The starting design was a 122-residue nanobody that sat against a methylated-DNA--[protein]-cysteine S-methyltransferase from Methanothrix, using its CDR loops and part of its framework. All structures and binding outcomes described here were computed, and none was measured.

Target sequence: MTKGAFVTALDLYIIVECSGQKVKRIYLSQGSPDEPSHLAERIAAHLEKGAPCPSPDLDISRSTDFQKRVYSVVRGIGRGKTLTYGEVAFLAQCPKGARAVGSAMATNPFAILVPCHRVVARKGLGGFAWGLEVKERMLALERNDAAEMTK

Starting design: QVQLAESGGGLVQAGGSLRLSCAASGRGFTTIAMGWFRQAPGKERDFVAGIDVKSGNTYYADSVKGRFTITRDNYKNTLYLQMDSLKPEDTAVYYCKGYVTDRRTQVLSSVWGQGTLVTVSS

Predicted starting complex, target first:
């Protein structure tokens, strides 16, 4: 049984998997969920319109110490901002670990809440589990918001 | 907000030395790391050296190891790059980059300096 919400701007669903009070996985899917999710609706509003980002409890028990450091750095990247894989590796105290950061982003269990779409290559977008067109669209949504609110 | 100002660039002969400085100014932020990058004509901006503020750990690109030394003065909030045994291949615009968190919101961001030109003649 899957729960989620539709993200109009991406033409995709956000799927949220929970175990008790903790979120185990958040991912994007073309497949419609079985039931709506209030959490997924809040994540969608955050992504599309810059609504406050929800802060559910995330189950990081399966993540390595390195992955936890990477996710902590990536969670700090503000909406409309980006860092490169090498920069994330540097900030996670593993400066030669850009490839390992890439792997951590590819297996990121918490799409959007750990904003792996904000981690990019030096030239271009790099990779993205749901395709570069989706990554580009997510970044574009955030750039328009940031440009309008600041400066 | 946070501003970075580089200085110390110039023309030097191969084998010579230069020291670059990067002064960070502004309020309401915590600097967690800083680094030097460079962009040679027709090339991408590449990492040169970095320093983690809390641990003091330093990191270098392979092309500059043993020749360049990154240091930071915590009191002046100033980053330095000592460049020794300079080669023509080191010719580039050198940029300072700071990684900071806003003390109120804890949002991580980065800021670039304006750059300082280093030319190494043969």

Residues are numbered sequentially along each chain, not by an antibody scheme. In CDR3, Tyr99 lay against the target's Leu83, Glu87, Phe90 and Leu91 and hydrogen-bonded to Glu87, which also formed a salt bridge with the binder's Lys97. The binder's Leu108 made a backbone hydrogen bond to target Gly76. Ala33 in CDR1 and Tyr59 in CDR2 met target Phe90, with Tyr59 also reaching Pro95. Framework residues Glu44, Asp46 and Asp62 paired with the target's Lys123, Arg122 and Lys96, respectively.

Proline in place of Ile51, phenylalanine in place of Tyr99 and isoleucine in place of Leu108 yielded a looser predicted binder. Pro51 in CDR2 settled against the target's Phe90, Gln93 and Pro95, and Ile108 kept the backbone bond, but Phe99 lost the hydrogen bond to Glu87 and the contact with Leu83. Target Phe90 also exchanged the binder's Ala33 and Tyr59 for Phe37 and Phe47, suggesting a less favorable seating.

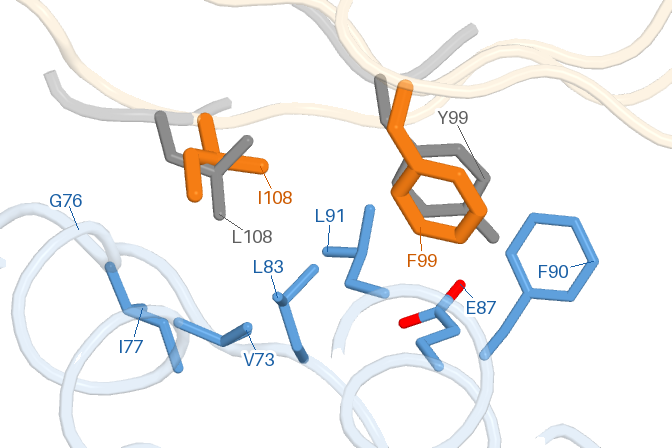
Isoleucine in place of Leu108 and phenylalanine in place of Tyr99 near target Gly76, Leu83, Glu87 and Phe90, with old side chains gray, new ones orange and target residues blue. Only one of the repeated predictions is pictured each time, with dashes for its possible hydrogen bonds; the discussion ignores those that don't recur across predictions.

For phenylalanine in place of Ile51, serine in place of Asp52, serine in place of Leu108 and tyrosine in place of Ser109, the predicted outcome was a large loss of affinity. The mutant could not be placed reliably. Of these residues, only Leu108 had been firmly engaged, so losing its nonpolar side chain was a plausible but unproven cause.

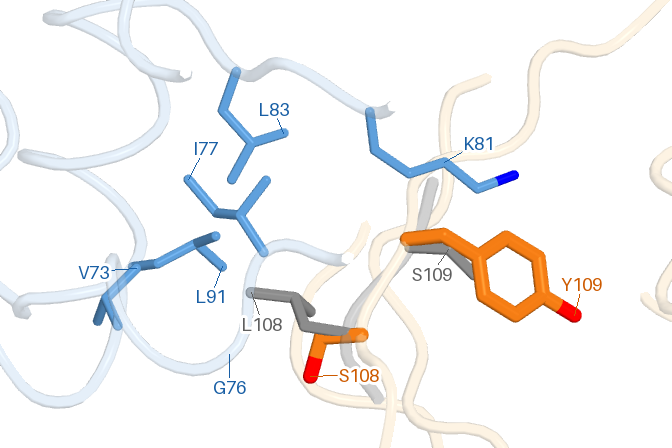
Serine in place of Leu108 and tyrosine in place of Ser109, laid onto the parent's pose near target Gly76, Lys81 and Leu83.

With phenylalanine in place of Tyr99 alone, predicted affinity was lowered relative to the parent sequence. The ring kept its contacts with the target's Leu83, Glu87, Phe90 and Leu91, but had no hydroxyl to offer Glu87. That hydrogen bond therefore seemed to help in this background.

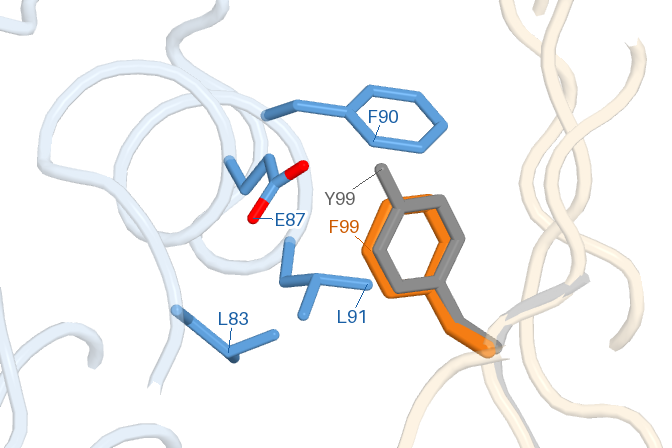
Phenylalanine in place of Tyr99 among target Leu83, Glu87, Phe90 and Leu91.

Benchmarked against the parent sequence, the mutant with glutamate in place of Met34, phenylalanine in place of Asp52, phenylalanine in place of Arg104 and isoleucine in place of Val107 ranked far lower for predicted binding. The original residues had little or no target contact, and no dependable pose emerged to explain the loss. Position 34 usually points into a nanobody's core, where a charge may have disturbed the fold.

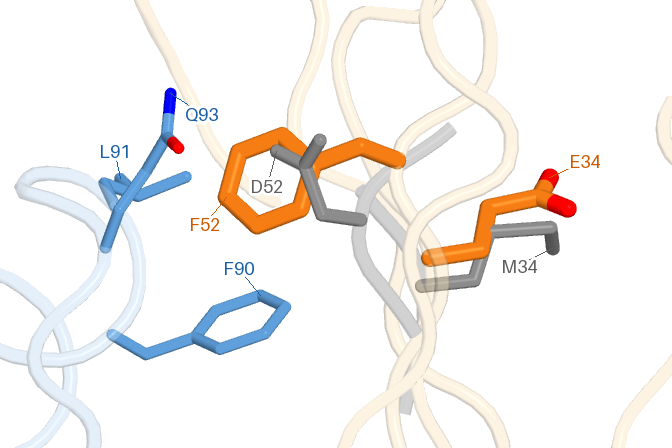
Phenylalanine in place of Asp52 and glutamate in place of Met34 near target Phe90, Leu91 and Gln93.

Predicted binding with leucine in place of Asp52 was stronger. The CDR2 aspartate had only grazed target Gln93, whereas leucine rested against both Gln93 and Phe90. A nonpolar side chain probably suited the aromatic ring better than a carboxylate, which is costly to strip of water. This mutant became the parent sequence.

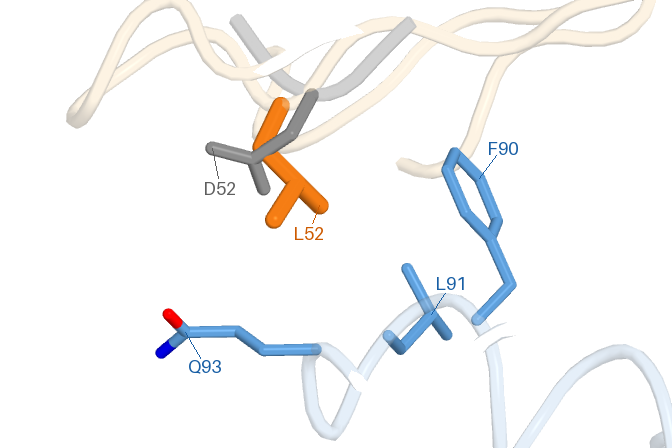
Leucine in place of Asp52 beside target Phe90, Leu91 and Gln93.

With arginine in place of Ile32, lysine in place of Asn57, threonine in place of Tyr99 and tyrosine in place of Ser110, the modelled grip loosened sharply. The binding position was uncertain. Threonine is too short to span the target surface from Leu83 to Leu91 as Tyr99 had, a likely contributor, although the other substitutions at the interface's margins could also have mattered.

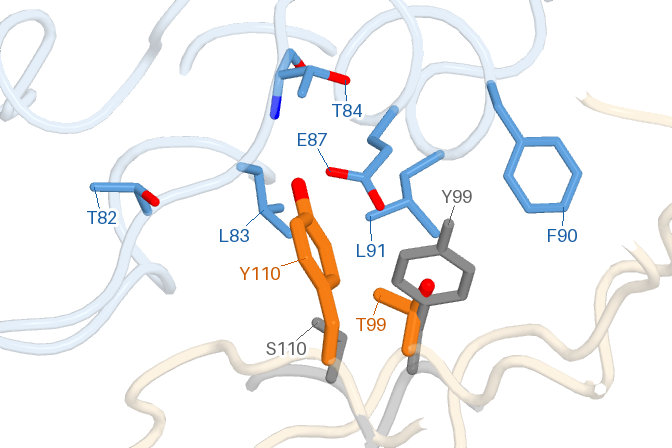
Threonine in place of Tyr99 and tyrosine in place of Ser110, laid onto the parent's pose near target Leu83, Glu87, Phe90 and Leu91.

Threonine in place of Met34, tyrosine in place of Gly50, tryptophan in place of Tyr99 and methionine in place of Leu108 yielded a far looser predicted binder, with no trustworthy pose. In the parent, Gly50 lay just beside target Phe90, and Leu108 fitted against Gly76, Ile77 and Leu83. Larger side chains at binder positions 50 and 99 may have crowded Phe90, but neither was tested alone.

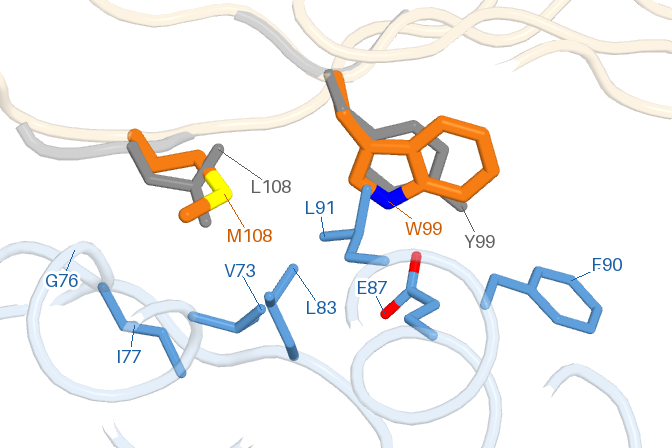
Methionine in place of Leu108 and tryptophan in place of Tyr99 near target Gly76, Ile77, Leu83 and Phe90.

For phenylalanine in place of Met34, threonine in place of Ser55 and aspartate in place of Val107, the predicted outcome was a gain of affinity. Asp107 in CDR3 closed against target Gly78, which valine had only brushed, and the binder's Leu52 now reached Leu91. Phe34 remained marginal to the interface and Thr55 made no lasting contact. The closer fit may have outweighed a potentially repulsive approach of binder Lys65 to target Lys96. All three substitutions were carried forward, with none individually credited.

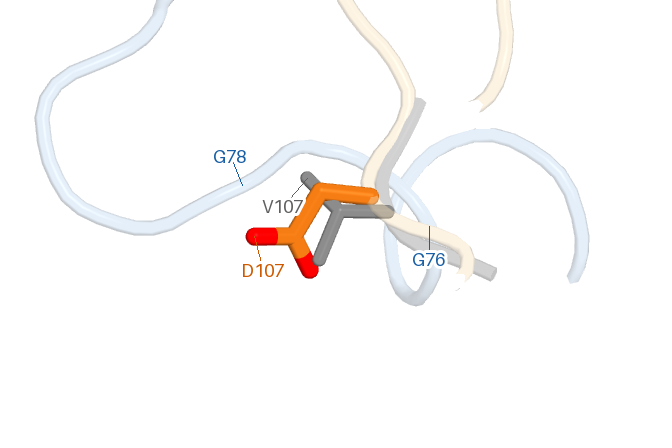
Aspartate in place of Val107 beside target Gly76 and Gly78.

With glycine in place of Ser109, predicted affinity was neither appreciably raised nor lowered. The serine had leaned on target Lys81, and glycine gave up most of that contact, which apparently contributed little. The parent sequence kept its serine.

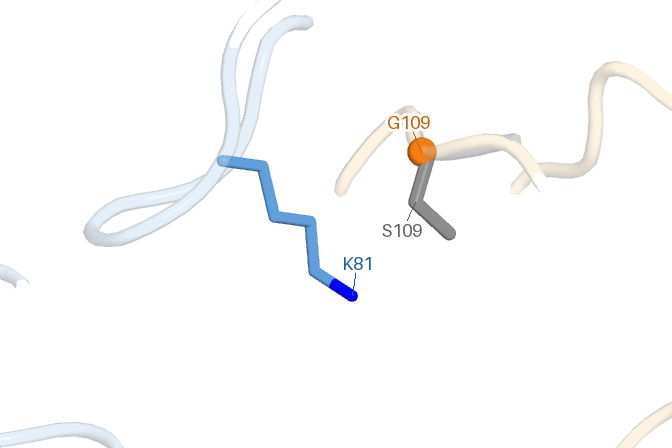
Glycine in place of Ser109 beside target Lys81.

Against the parent sequence, the mutant with isoleucine in place of Thr31, phenylalanine in place of Tyr99, valine in place of Thr101 and lysine in place of Gln106 ranked higher for predicted binding. The contacts did not explain why. Ile31 and Val101 stayed clear of the target, Lys106 only skimmed Gly76, and Phe99 kept the ring contacts while again losing the bond to Glu87. Since Phe99 alone had been unfavorable, its companions or the changed background presumably compensated, perhaps through loop shape. This mutant became the parent sequence.

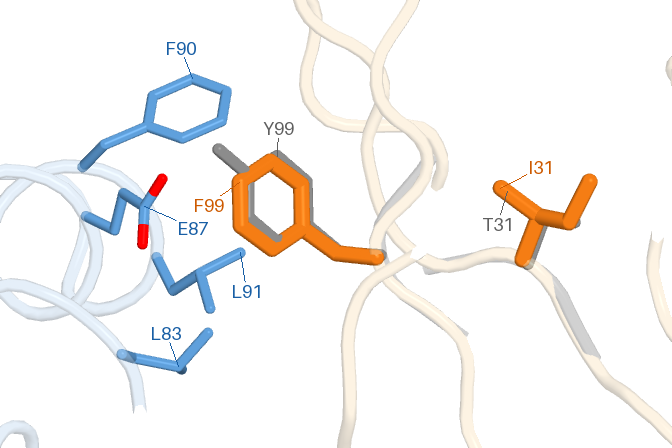
Phenylalanine in place of Tyr99 and isoleucine in place of Thr31, with target Leu83, Glu87, Phe90 and Leu91.

Predicted binding with glutamate in place of Gly50, histidine in place of Leu52 and valine in place of Thr55 was much weaker. Glu50 brought a charge against target Phe90, while His52 kept Phe90 but lost Leu91 and Gln93; Val55 changed little. The binder's Tyr59 also left Phe90, and its Asp46 lost the salt bridge to Arg122. Polar groups probably fitted this nonpolar patch poorly.

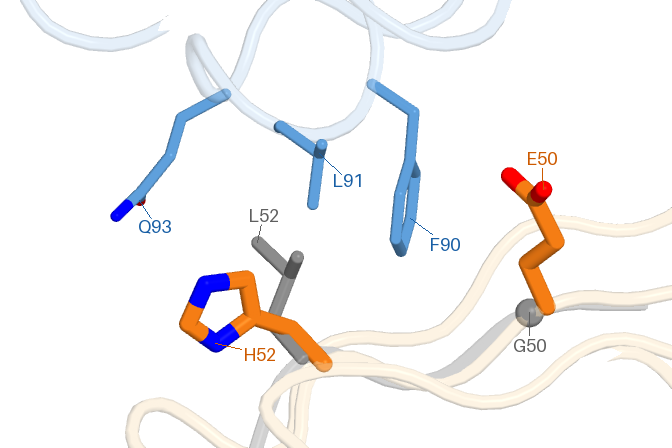
Histidine in place of Leu52 and glutamate in place of Gly50 near target Phe90, Leu91 and Gln93.

With tryptophan in place of Phe34, tryptophan in place of Leu52, leucine in place of Asp107 and aspartate in place of Ser109, the modelled grip loosened. Trp52 hydrogen-bonded to the backbone of target Phe90 and reached Pro95 but gave up Leu91. Asp109 gained a salt bridge to target Lys81, Leu107 stayed on Gly78, and Trp34 lost touch with the target. Meanwhile, binder Tyr59 left Phe90, and Leu108 lost Ile77 and a backbone bond to Gly78. The new polar bonds seemingly did not repay this disturbance.

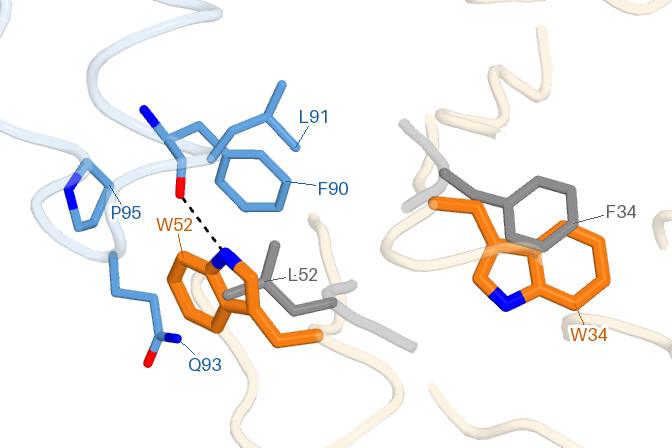
Tryptophan in place of both Leu52 and Phe34 near target Phe90, Leu91, Gln93 and Pro95.

Glutamate in place of Gly50, phenylalanine in place of Tyr59 and asparagine in place of Asp107 yielded a far looser predicted binder whose position could not be established. The latter two substitutions largely preserved the shapes that had met target Phe90, Pro95 and Gly78. Suspicion therefore fell on Glu50, present in an earlier large loss, though never isolated.

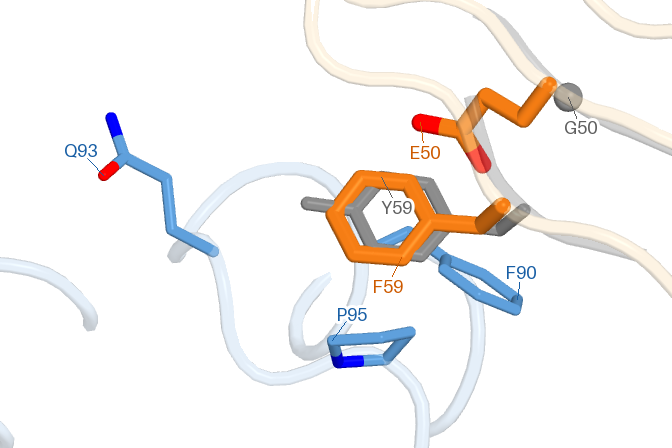
Phenylalanine in place of Tyr59 and glutamate in place of Gly50 near target Phe90, Gln93 and Pro95.

For valine in place of Leu52, leucine in place of Tyr59 and leucine in place of Ser110, the predicted outcome was a large loss of affinity. The binder adopted a different pose: Val52 moved to the target's Leu83 and Glu87, Leu59 to Val73, Gly76, Leu83 and Leu91, and Leu110 to Phe90. Shrinking both CDR2 side chains may have removed what held the original orientation.

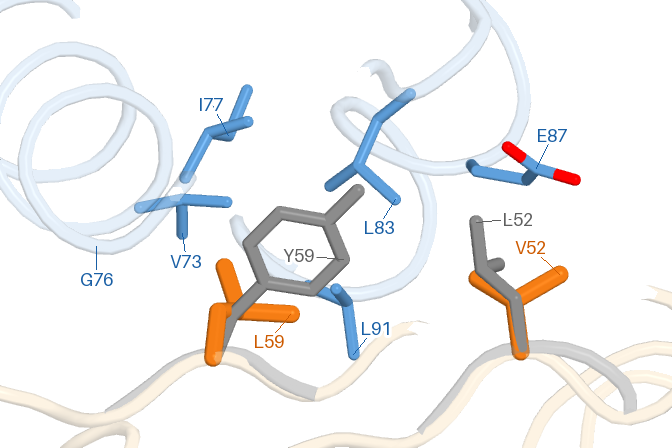
Leucine in place of Tyr59 and valine in place of Leu52, with the old binder laid onto the new pose near target Val73, Leu83, Glu87 and Leu91.

With threonine in place of Ala33, isoleucine in place of Asn57, arginine in place of Tyr59 and serine in place of Asp107, predicted affinity was greatly lowered, and no reliable pose was found. Ala33 and Tyr59 had both lain against target Phe90, so added bulk at the first and charge at the second were plausible causes.

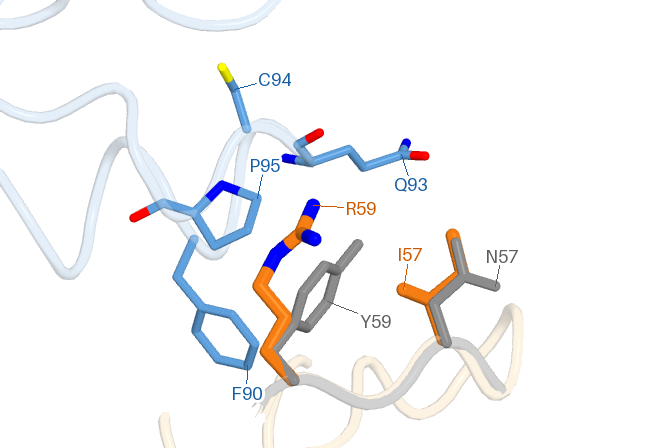
Arginine in place of Tyr59 and isoleucine in place of Asn57, laid onto the parent's pose near target Phe90, Gln93 and Pro95.

The best design overall carried Ile31, Phe34, Leu52, Thr55, Phe99, Val101, Lys106 and Asp107. It ranked far above the start for predicted binding, and its interface was modelled with confidence.

Final design: QVQLAESGGGLVQAGGSLRLSCAASGRGFTIIAFGWFRQAPGKERDFVAGILVKTGNTYYADSVKGRFTITRDNYKNTLYLQMDSLKPEDTAVYYCKGFVVDRRTKDLSSVWGQGTLVTVSS

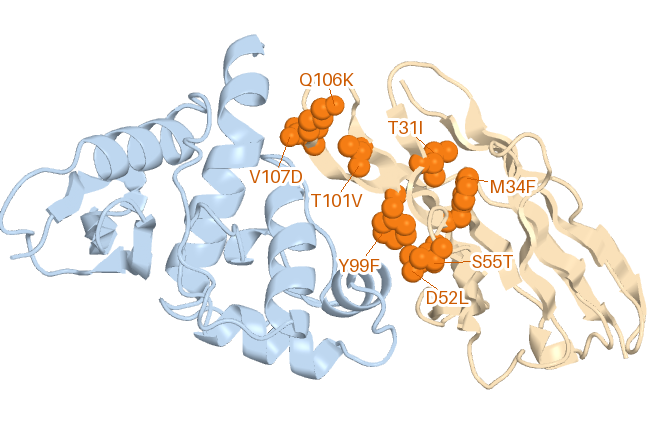
The whole final complex, with the target pale blue, the binder pale orange and side chains that differ from the start as orange spheres.

For this target, the predictions favored nonpolar cover around Phe90 and Leu91. On the binder, that meant leucine at 52, the only substitution to improve predicted binding alone, with small residues at 33 and 50 and tyrosine at 59. Position 99 was best served by a single aromatic ring: tyrosine won the direct comparison, although the best design carried phenylalanine. Leu108 lay against the target's Gly76, Ile77 and Leu83, with backbone bonds to Gly76 and Gly78, while Ser109 could lose its side chain at little cost. Charge pairs completed the interface, with binder Lys97 meeting target Glu87 and binder Glu44 and Asp46 meeting the target's Arg122 and Lys123 patch. The predictions disfavored charge or bulk at 50, replacing Leu52 or Tyr59, and gaining polar bonds at the expense of existing fit, though these cautions all came from mutants with several substitutions.